# Mutating a minibinder against a Flavobacterium translational machinery protein

The target is a translational machinery protein from Flavobacterium sp., possibly a single domain of it.

Target sequence: MKIEKKIGIYLDHSQAQFVNYHSDSENLETIDSDFTHFEKEKSLSKSENAMHNKEQQELGTFFKKIAKSIIDFDDVLLFGPTDAKAELFNYLRSEHKFDKIKMEVKSSDKLSENQKNEFVKDHFDKLLNHK

Starting binder: SEEEREEILEYLVDEIEEAVRNQIEHGFDPDELLFSKIWFNAYVSQVMAAFGVDVSEKEVKRRYKERLQ

Structure prediction before any mutation:
Amino acid sequence: MKIEKKIGIYLDHSQAQFVNYHSDSENLETIDSDFTHFEKEKSLSKSENAMHNKEQQELGTFFKKIAKSIIDFDDVLLFGPTDAKAELFNYLRSEHKFDKIKMEVKSSDKLSENQKNEFVKDHFDKLLNHK
Amino acid sequence: SEEEREEILEYLVDEIEEAVRNQIEHGFDPDELLFSKIWFNAYVSQVMAAFGVDVSEKEVKRRYKERLQ
């Protein structure tokens, strides 16, 4: 007897929200980009190159945090309104350790928390009924 | 039933051990997994929904730690 572990991730470049398949969570668990911690210090920065390098570093750190959270799942849906979902997907596909995880990327508008729950439920319900 | 609940608890602990080994194998820190609400909320809820058994995060973690000795 084996239960496949399923999770949806609604994300943009500043936050990832984790959406359960079988739970009506009122508050979604989140991973935040470290950029918000550096904005207060970087608002005093004088270098545009340091800003661009810091943004790339923060994006990589953000994606690595998400990767640690999903390595033990079997099916992952990435969705959301920005390009962040595709960028994360590309990062994950560049790493062999994630090859066994089934991943799908879907576009969505900005969604309420209830809409996020329904989006994930509809997605995984269709996979159970899909050929 | 209490017997079904015990089987599900052992199943959950077995899955935690597998996840911890997977984290270590791929260079991740399993302590972050063990204290993460992300993994517990997603996984425990799916197991409880599939089997209709109510188990506590505290009890699952305690049993896992007992196996570590």

All structures and binding effects described here are computed, not observed.

## Gln23 to His, Lys37 to Arg, Trp39 to Phe, Ala50 to Glu

Binder Gln23 hydrogen-bonds to target Asp72, while Lys37, Trp39 and Ala50 meet target Glu29, Phe73 and, marginally, Ile3. Introduced together, these mutations produce a predicted gain in binding, making this mutant the baseline. His23 keeps the hydrogen bond, Arg37 adds a salt bridge, and Glu50 remains peripheral. Phe39 also reaches target Lys5 and Asp72, so the smaller ring may fit better, though no mutation is isolated.

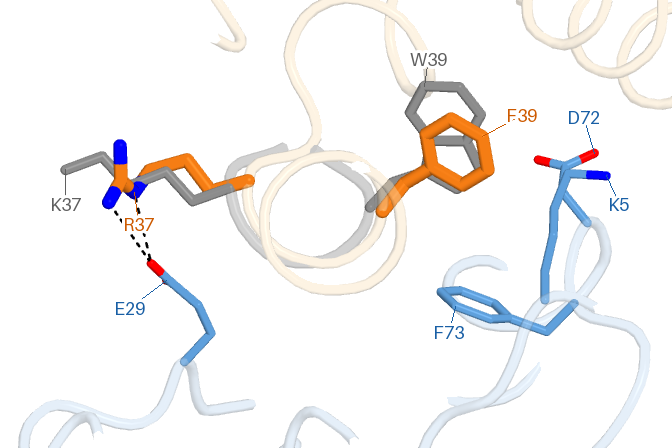
Trp39 to Phe and Lys37 to Arg (old side chains gray, new orange) beside target Lys5, Glu29, Asp72 and Phe73 (blue). The close-ups each come from a single predicted structure, whose polar contacts are dashed; the text counts only contacts that most of the models share.

## Ala19 to Ser, Ile38 to Val, Phe39 to Leu, Ala49 to Ile

Binder Ala19 and Phe39 adjoin target Asp72; Ile38 covers target Phe18, Glu29, Ile31 and Ser69; Ala49 meets target His22. This mutant is predicted to bind far less avidly than the baseline. Ser19 gains a hydrogen bond, but Val38 trades target Ile31 and Ser69 for Phe73, and Leu39 leaves Asp72. Shrinking two neighbouring hydrophobic residues may loosen the packing.

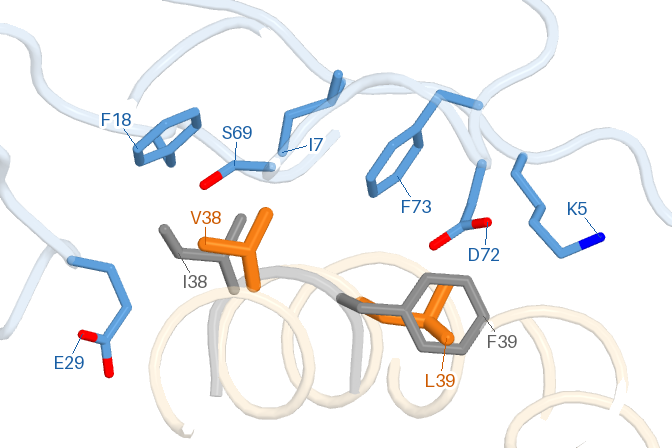
Ile38 to Val and Phe39 to Leu near target Lys5, Phe18, Ser69 and Phe73.

## Tyr43 to Val, Ala49 to Gly

In the binder's third helix, Tyr43 rests on target Lys5 and Ala49 on target His22. The mutant's predicted hold is stronger, and it becomes the baseline. Val43 still meets Lys5, while Gly49 only grazes His22. Less bulk may let the helix settle, but no new contact explains the gain.

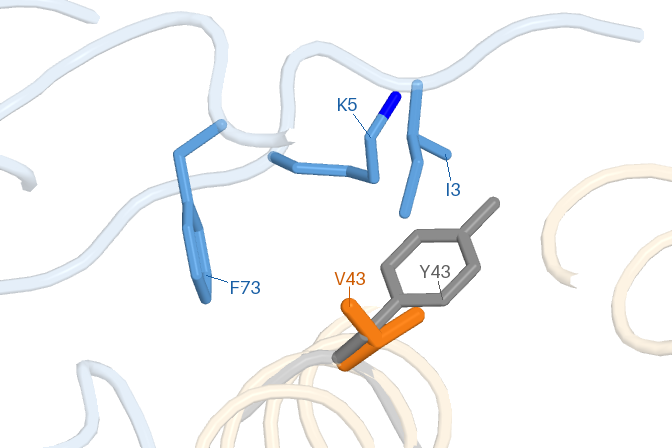
Tyr43 to Val near target Ile3, Lys5 and Phe73.

## His26 to Gln, Asn41 to Arg

Binder His26 lies against target Lys97, and Asn41 hydrogen-bonds to target Asn20 and Glu29. Carrying both mutations, the binder is expected to attach about as firmly as the baseline. Gln26 adds target Ile71, and Arg41 bonds to target Ser25 and Asn27 and pairs with Glu29, leaving Asn20. These exchanges may simply balance.

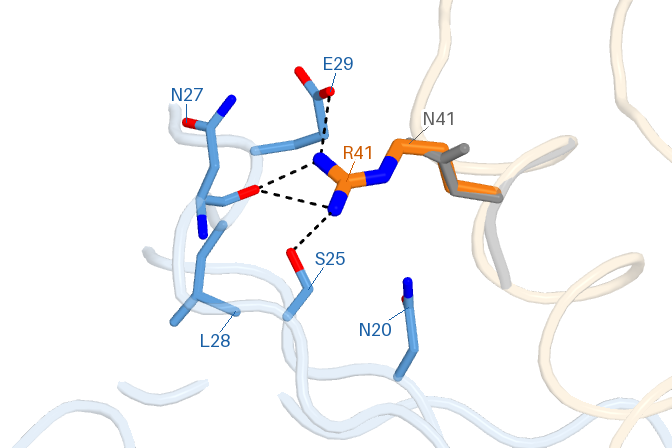
Asn41 to Arg near target Asn20, Ser25, Asn27 and Glu29.

## His26 to Asn, Phe28 to Glu, Ala42 to Glu, Gly49 to Ala

Binder His26 and loop residue Phe28 share target Lys97, with Phe28 also covering Lys68 and Ile71. Ala42 meets target Phe73, and Gly49 skims His22. Introduced into the baseline, the mutations produce a predicted loss in binding. Glu28 retains only Lys97, through a salt bridge, and Glu42 hydrogen-bonds to target Asn20, Tyr21 and His22. These polar links probably cannot repay the lost aromatic packing.

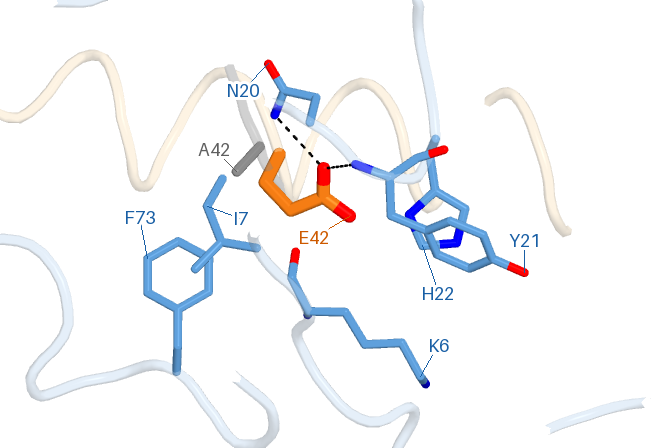
Ala42 to Glu near target Asn20, Tyr21, His22 and Phe73.

## His26 to Asn, Arg37 to Lys, Ala42 to Ser, Val43 to Ile

These binder residues contact target Lys97, Glu29, Phe73 and Lys5, respectively. The mutant is expected to bind about as well as the baseline. Each keeps its partner; Lys37 loses the salt bridge, while Ser42 hydrogen-bonds to the target's Lys6 backbone. Such conservative changes appear tolerated together.

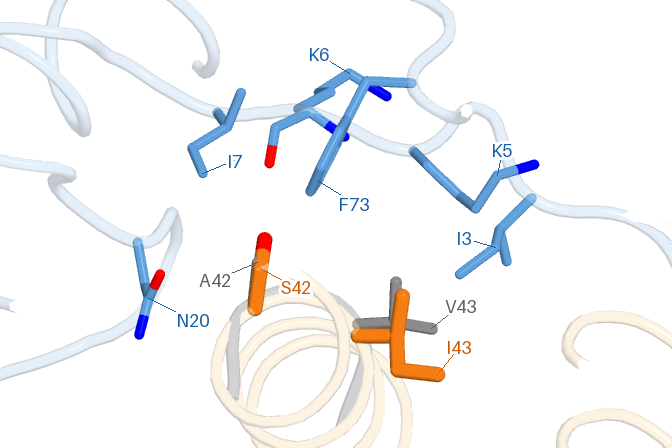
Ala42 to Ser and Val43 to Ile near target Lys5, Lys6 and Phe73.

## Phe28 to Trp, Glu32 to Ser, Phe39 to Met, Ser45 to Pro

Binder Phe28 packs against target Lys68, which also pairs with Glu32. Phe39 contacts target Lys5, Asp72 and Phe73, and Ser45 brushes target Asn20, His22 and Ser23. The mutant's modelled hold is much weaker. Trp28 adds target Phe98, but Ser32 loses the salt bridge and Met39 leaves Phe73. Both losses could matter, and proline may distort the third helix.

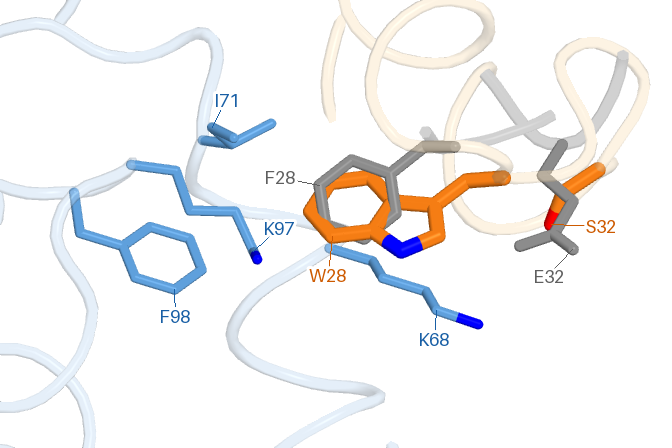
Phe28 to Trp and Glu32 to Ser near target Lys68, Ile71, Lys97 and Phe98.

## Glu50 to Gln

Binder Glu50 only skirts target Ile3, Lys6, Tyr21 and His22. Carrying Gln, the binder is predicted to attach with similar firmness. The new side chain is equally peripheral, suggesting that the charge contributes little.

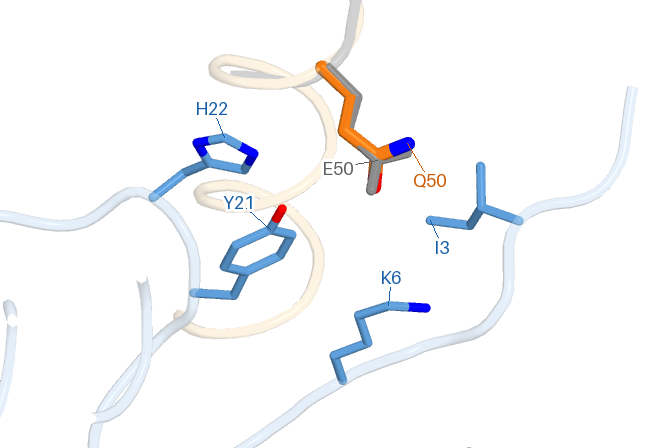
Glu50 to Gln near target Ile3, Lys6, Tyr21 and His22.

## Leu33 to Glu, Glu50 to Tyr

Binder Leu33, in the second helix, grazes target Asp72, and Glu50 lies at the interface rim. Introduced into the baseline, the pair produces a large predicted loss in binding. Glu33 finds no lasting partner, and Tyr50 brushes target Ile3 and His22. These contacts explain little; Glu33 might disturb the binder's own packing or repel Asp72.

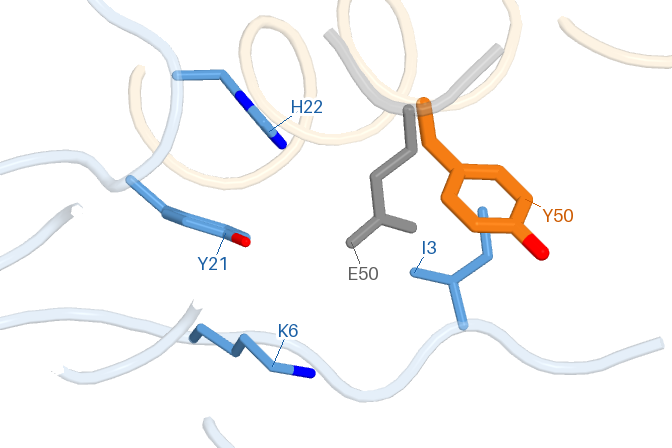
Glu50 to Tyr near target Ile3 and His22.

## Ser45 to Glu

Binder Ser45 lightly contacts target Asn20, His22 and Ser23. The Glu mutant is predicted to bind about as avidly as the baseline. Glu45 hydrogen-bonds to Asn20 and Ser23, but binder Asn41 loses its bond to Asn20, perhaps cancelling any benefit.

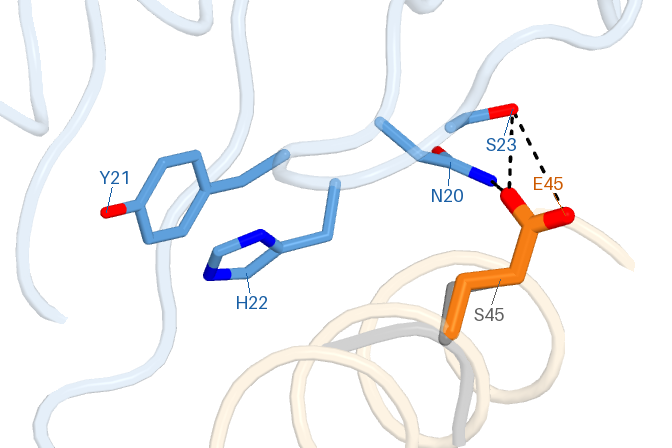
Ser45 to Glu near target Asn20, His22 and Ser23.

## Glu15 to Asp, Arg37 to Asn, Ile38 to Trp, Phe51 to Tyr

Binder Glu15 forms salt bridges with target Lys2 and Lys5, and Arg37 with target Glu29. Ile38 packs around target Phe18, and Phe51 against target Met1 and Ile3. In this mutant, the computed hold is weaker. Trp38 adds target Phe73, but the other new residues hardly reach their partners, and binder Tyr11 loses its hydrogen bond to Ile3. A looser grip on the target's N-terminus is a plausible cause.

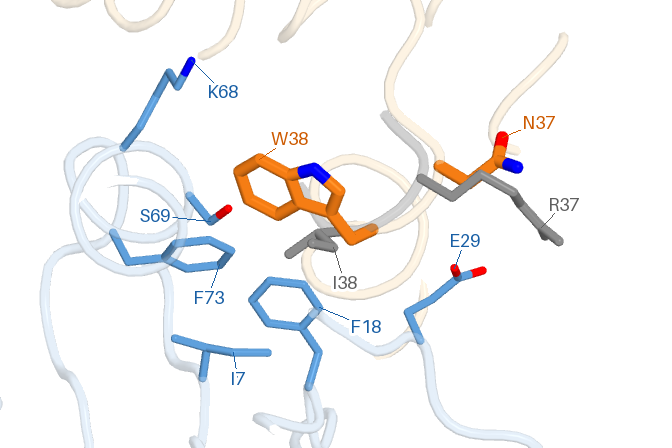
Ile38 to Trp and Arg37 to Asn near target Phe18, Glu29, Ser69 and Phe73.

## Phe39 to Glu

Binder Phe39 sits among target Lys5, Asp72 and Phe73. Carrying Glu, the binder is expected to attach far less firmly. Glu39 still meets Phe73 but places a negative charge beside Asp72. Repulsion and lost aromatic packing probably both contribute, consistent with the poor showing of the mutants containing Leu39 or Met39.

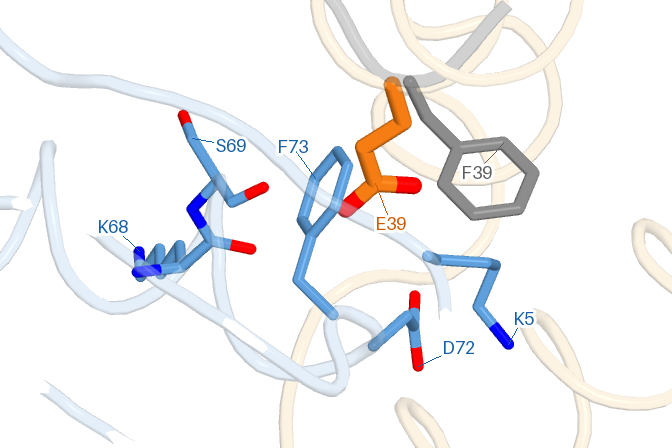
Phe39 to Glu near target Lys5, Asp72 and Phe73.

## Tyr11 to Phe, Glu15 to Tyr, Ile38 to Val, Gln46 to His

Binder Tyr11 hydrogen-bonds to the target backbone at Ile3, and Gln46 at Glu4 and Lys6. Glu15 pairs with target Lys2 and Lys5, and Ile38 lies against target Phe18. Together, the mutations produce a large predicted loss in binding. Val38 keeps its packing partners, but those hydrogen bonds and salt bridges all disappear, which probably unfastens the target's N-terminal segment.

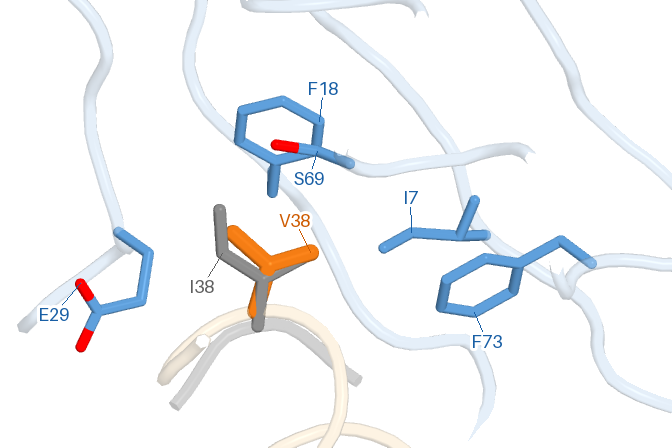
Ile38 to Val near target Phe18, Glu29, Ser69 and Phe73.

## Leu33 to Ala, Arg37 to Lys, Ile38 to Phe, Glu50 to Met

Binder Leu33 and Glu50 make only glancing contacts, Arg37 pairs with target Glu29, and Ile38 touches target Phe18, Glu29 and Ser69. This mutant is predicted to bind less avidly than the baseline. Lys37 loses the salt bridge, while Phe38 extends to target Thr30 and Ile31 and Met50 meets target Ile3. The ring may crowd its site, or Ala33 may weaken the binder's fold.

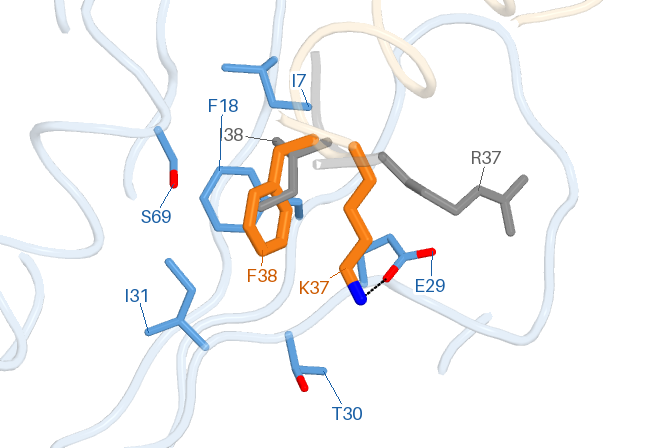
Ile38 to Phe and Arg37 to Lys near target Phe18, Glu29, Thr30 and Ile31.

## Arg37 to Lys

Binder Arg37 packs against target Glu29 and forms a salt bridge with it. With Lys alone substituted, the predicted hold is essentially unchanged. Only the packing persists, so the bridge seems dispensable, and the preceding mutant's loss probably arises from its other mutations.

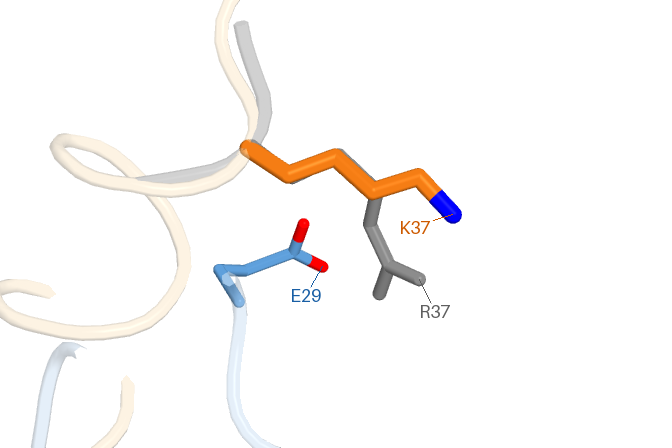
Arg37 to Lys beside target Glu29.

## Phe40 to Leu

Binder Phe40, in the third helix, has no persistent target contact. Carrying Leu, the binder is predicted to attach more firmly, and this mutant becomes the baseline. Leu40 also stays off the target, but binder Ser45 gains a hydrogen bond to target Asn20. The effect is presumably indirect, perhaps through helix positioning.

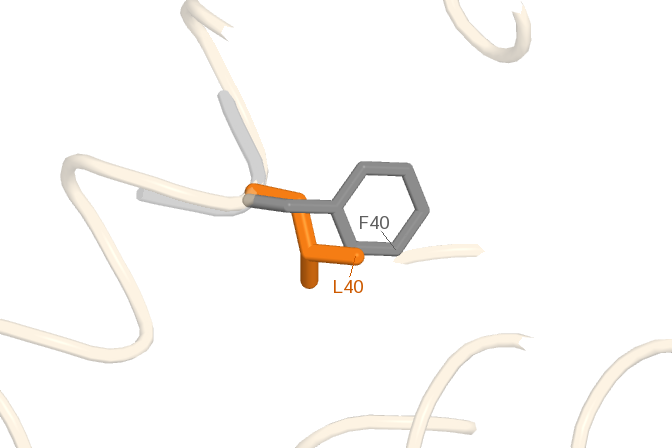
Phe40 to Leu, with no target residue close enough to draw.

## Leu34 to Gln

Binder Leu34, in the second helix, has no stable target partner. Introduced into the baseline, Gln produces a predicted loss in binding. It too makes no lasting contact, so the interface offers no explanation; a polar residue may support the binder's fold less well.

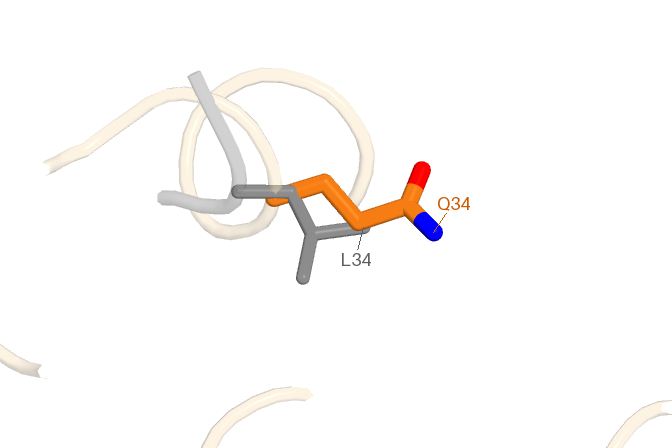
Leu34 to Gln, with no target residue close enough to draw.

## The resulting design and the target's preferences

The best design carries His23, Arg37, Phe39, Leu40, Val43, Gly49 and Glu50. It is predicted to bind far better than the starting binder, with a confidently modelled interface.

Final binder: SEEEREEILEYLVDEIEEAVRNHIEHGFDPDELLFSRIFLNAVVSQVMGEFGVDVSEKEVKRRYKERLQ

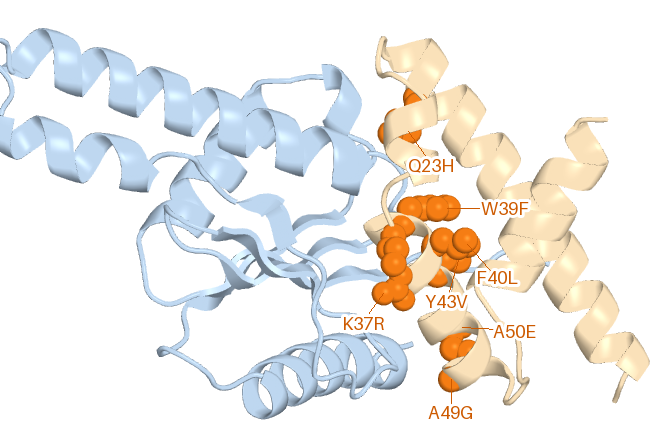
The final complex, with the target pale blue, the binder pale orange and the mutated side chains as orange spheres.

The predictions favor an uncharged aromatic residue at binder position 39, with Phe lying among target Lys5, Asp72 and Phe73. Beside it they favor a medium-sized hydrophobic residue, Ile38, against target Phe18. Binder Tyr11, Glu15 and Gln46 secure the target's N-terminal segment through backbone hydrogen bonds and salt bridges, supported by Phe51 packing. Binder Asn22 and His23 hydrogen-bond to target Asp72, while aromatic Phe28 and acidic Glu32 engage target Lys68. Apart from position 39, these preferences rest on combined mutations or modelled contacts alone.

Away from these anchors, the predictions favor Leu40 and the compact pairing of Val43 with Gly49, and tolerate Lys37, Glu45 or Gln50. They disfavor negative charge at binder position 39 and Gln at 34 and, less certainly, replacing Leu33 or placing proline in the third helix. Extra polar contacts at the rim bring no predicted advantage by themselves.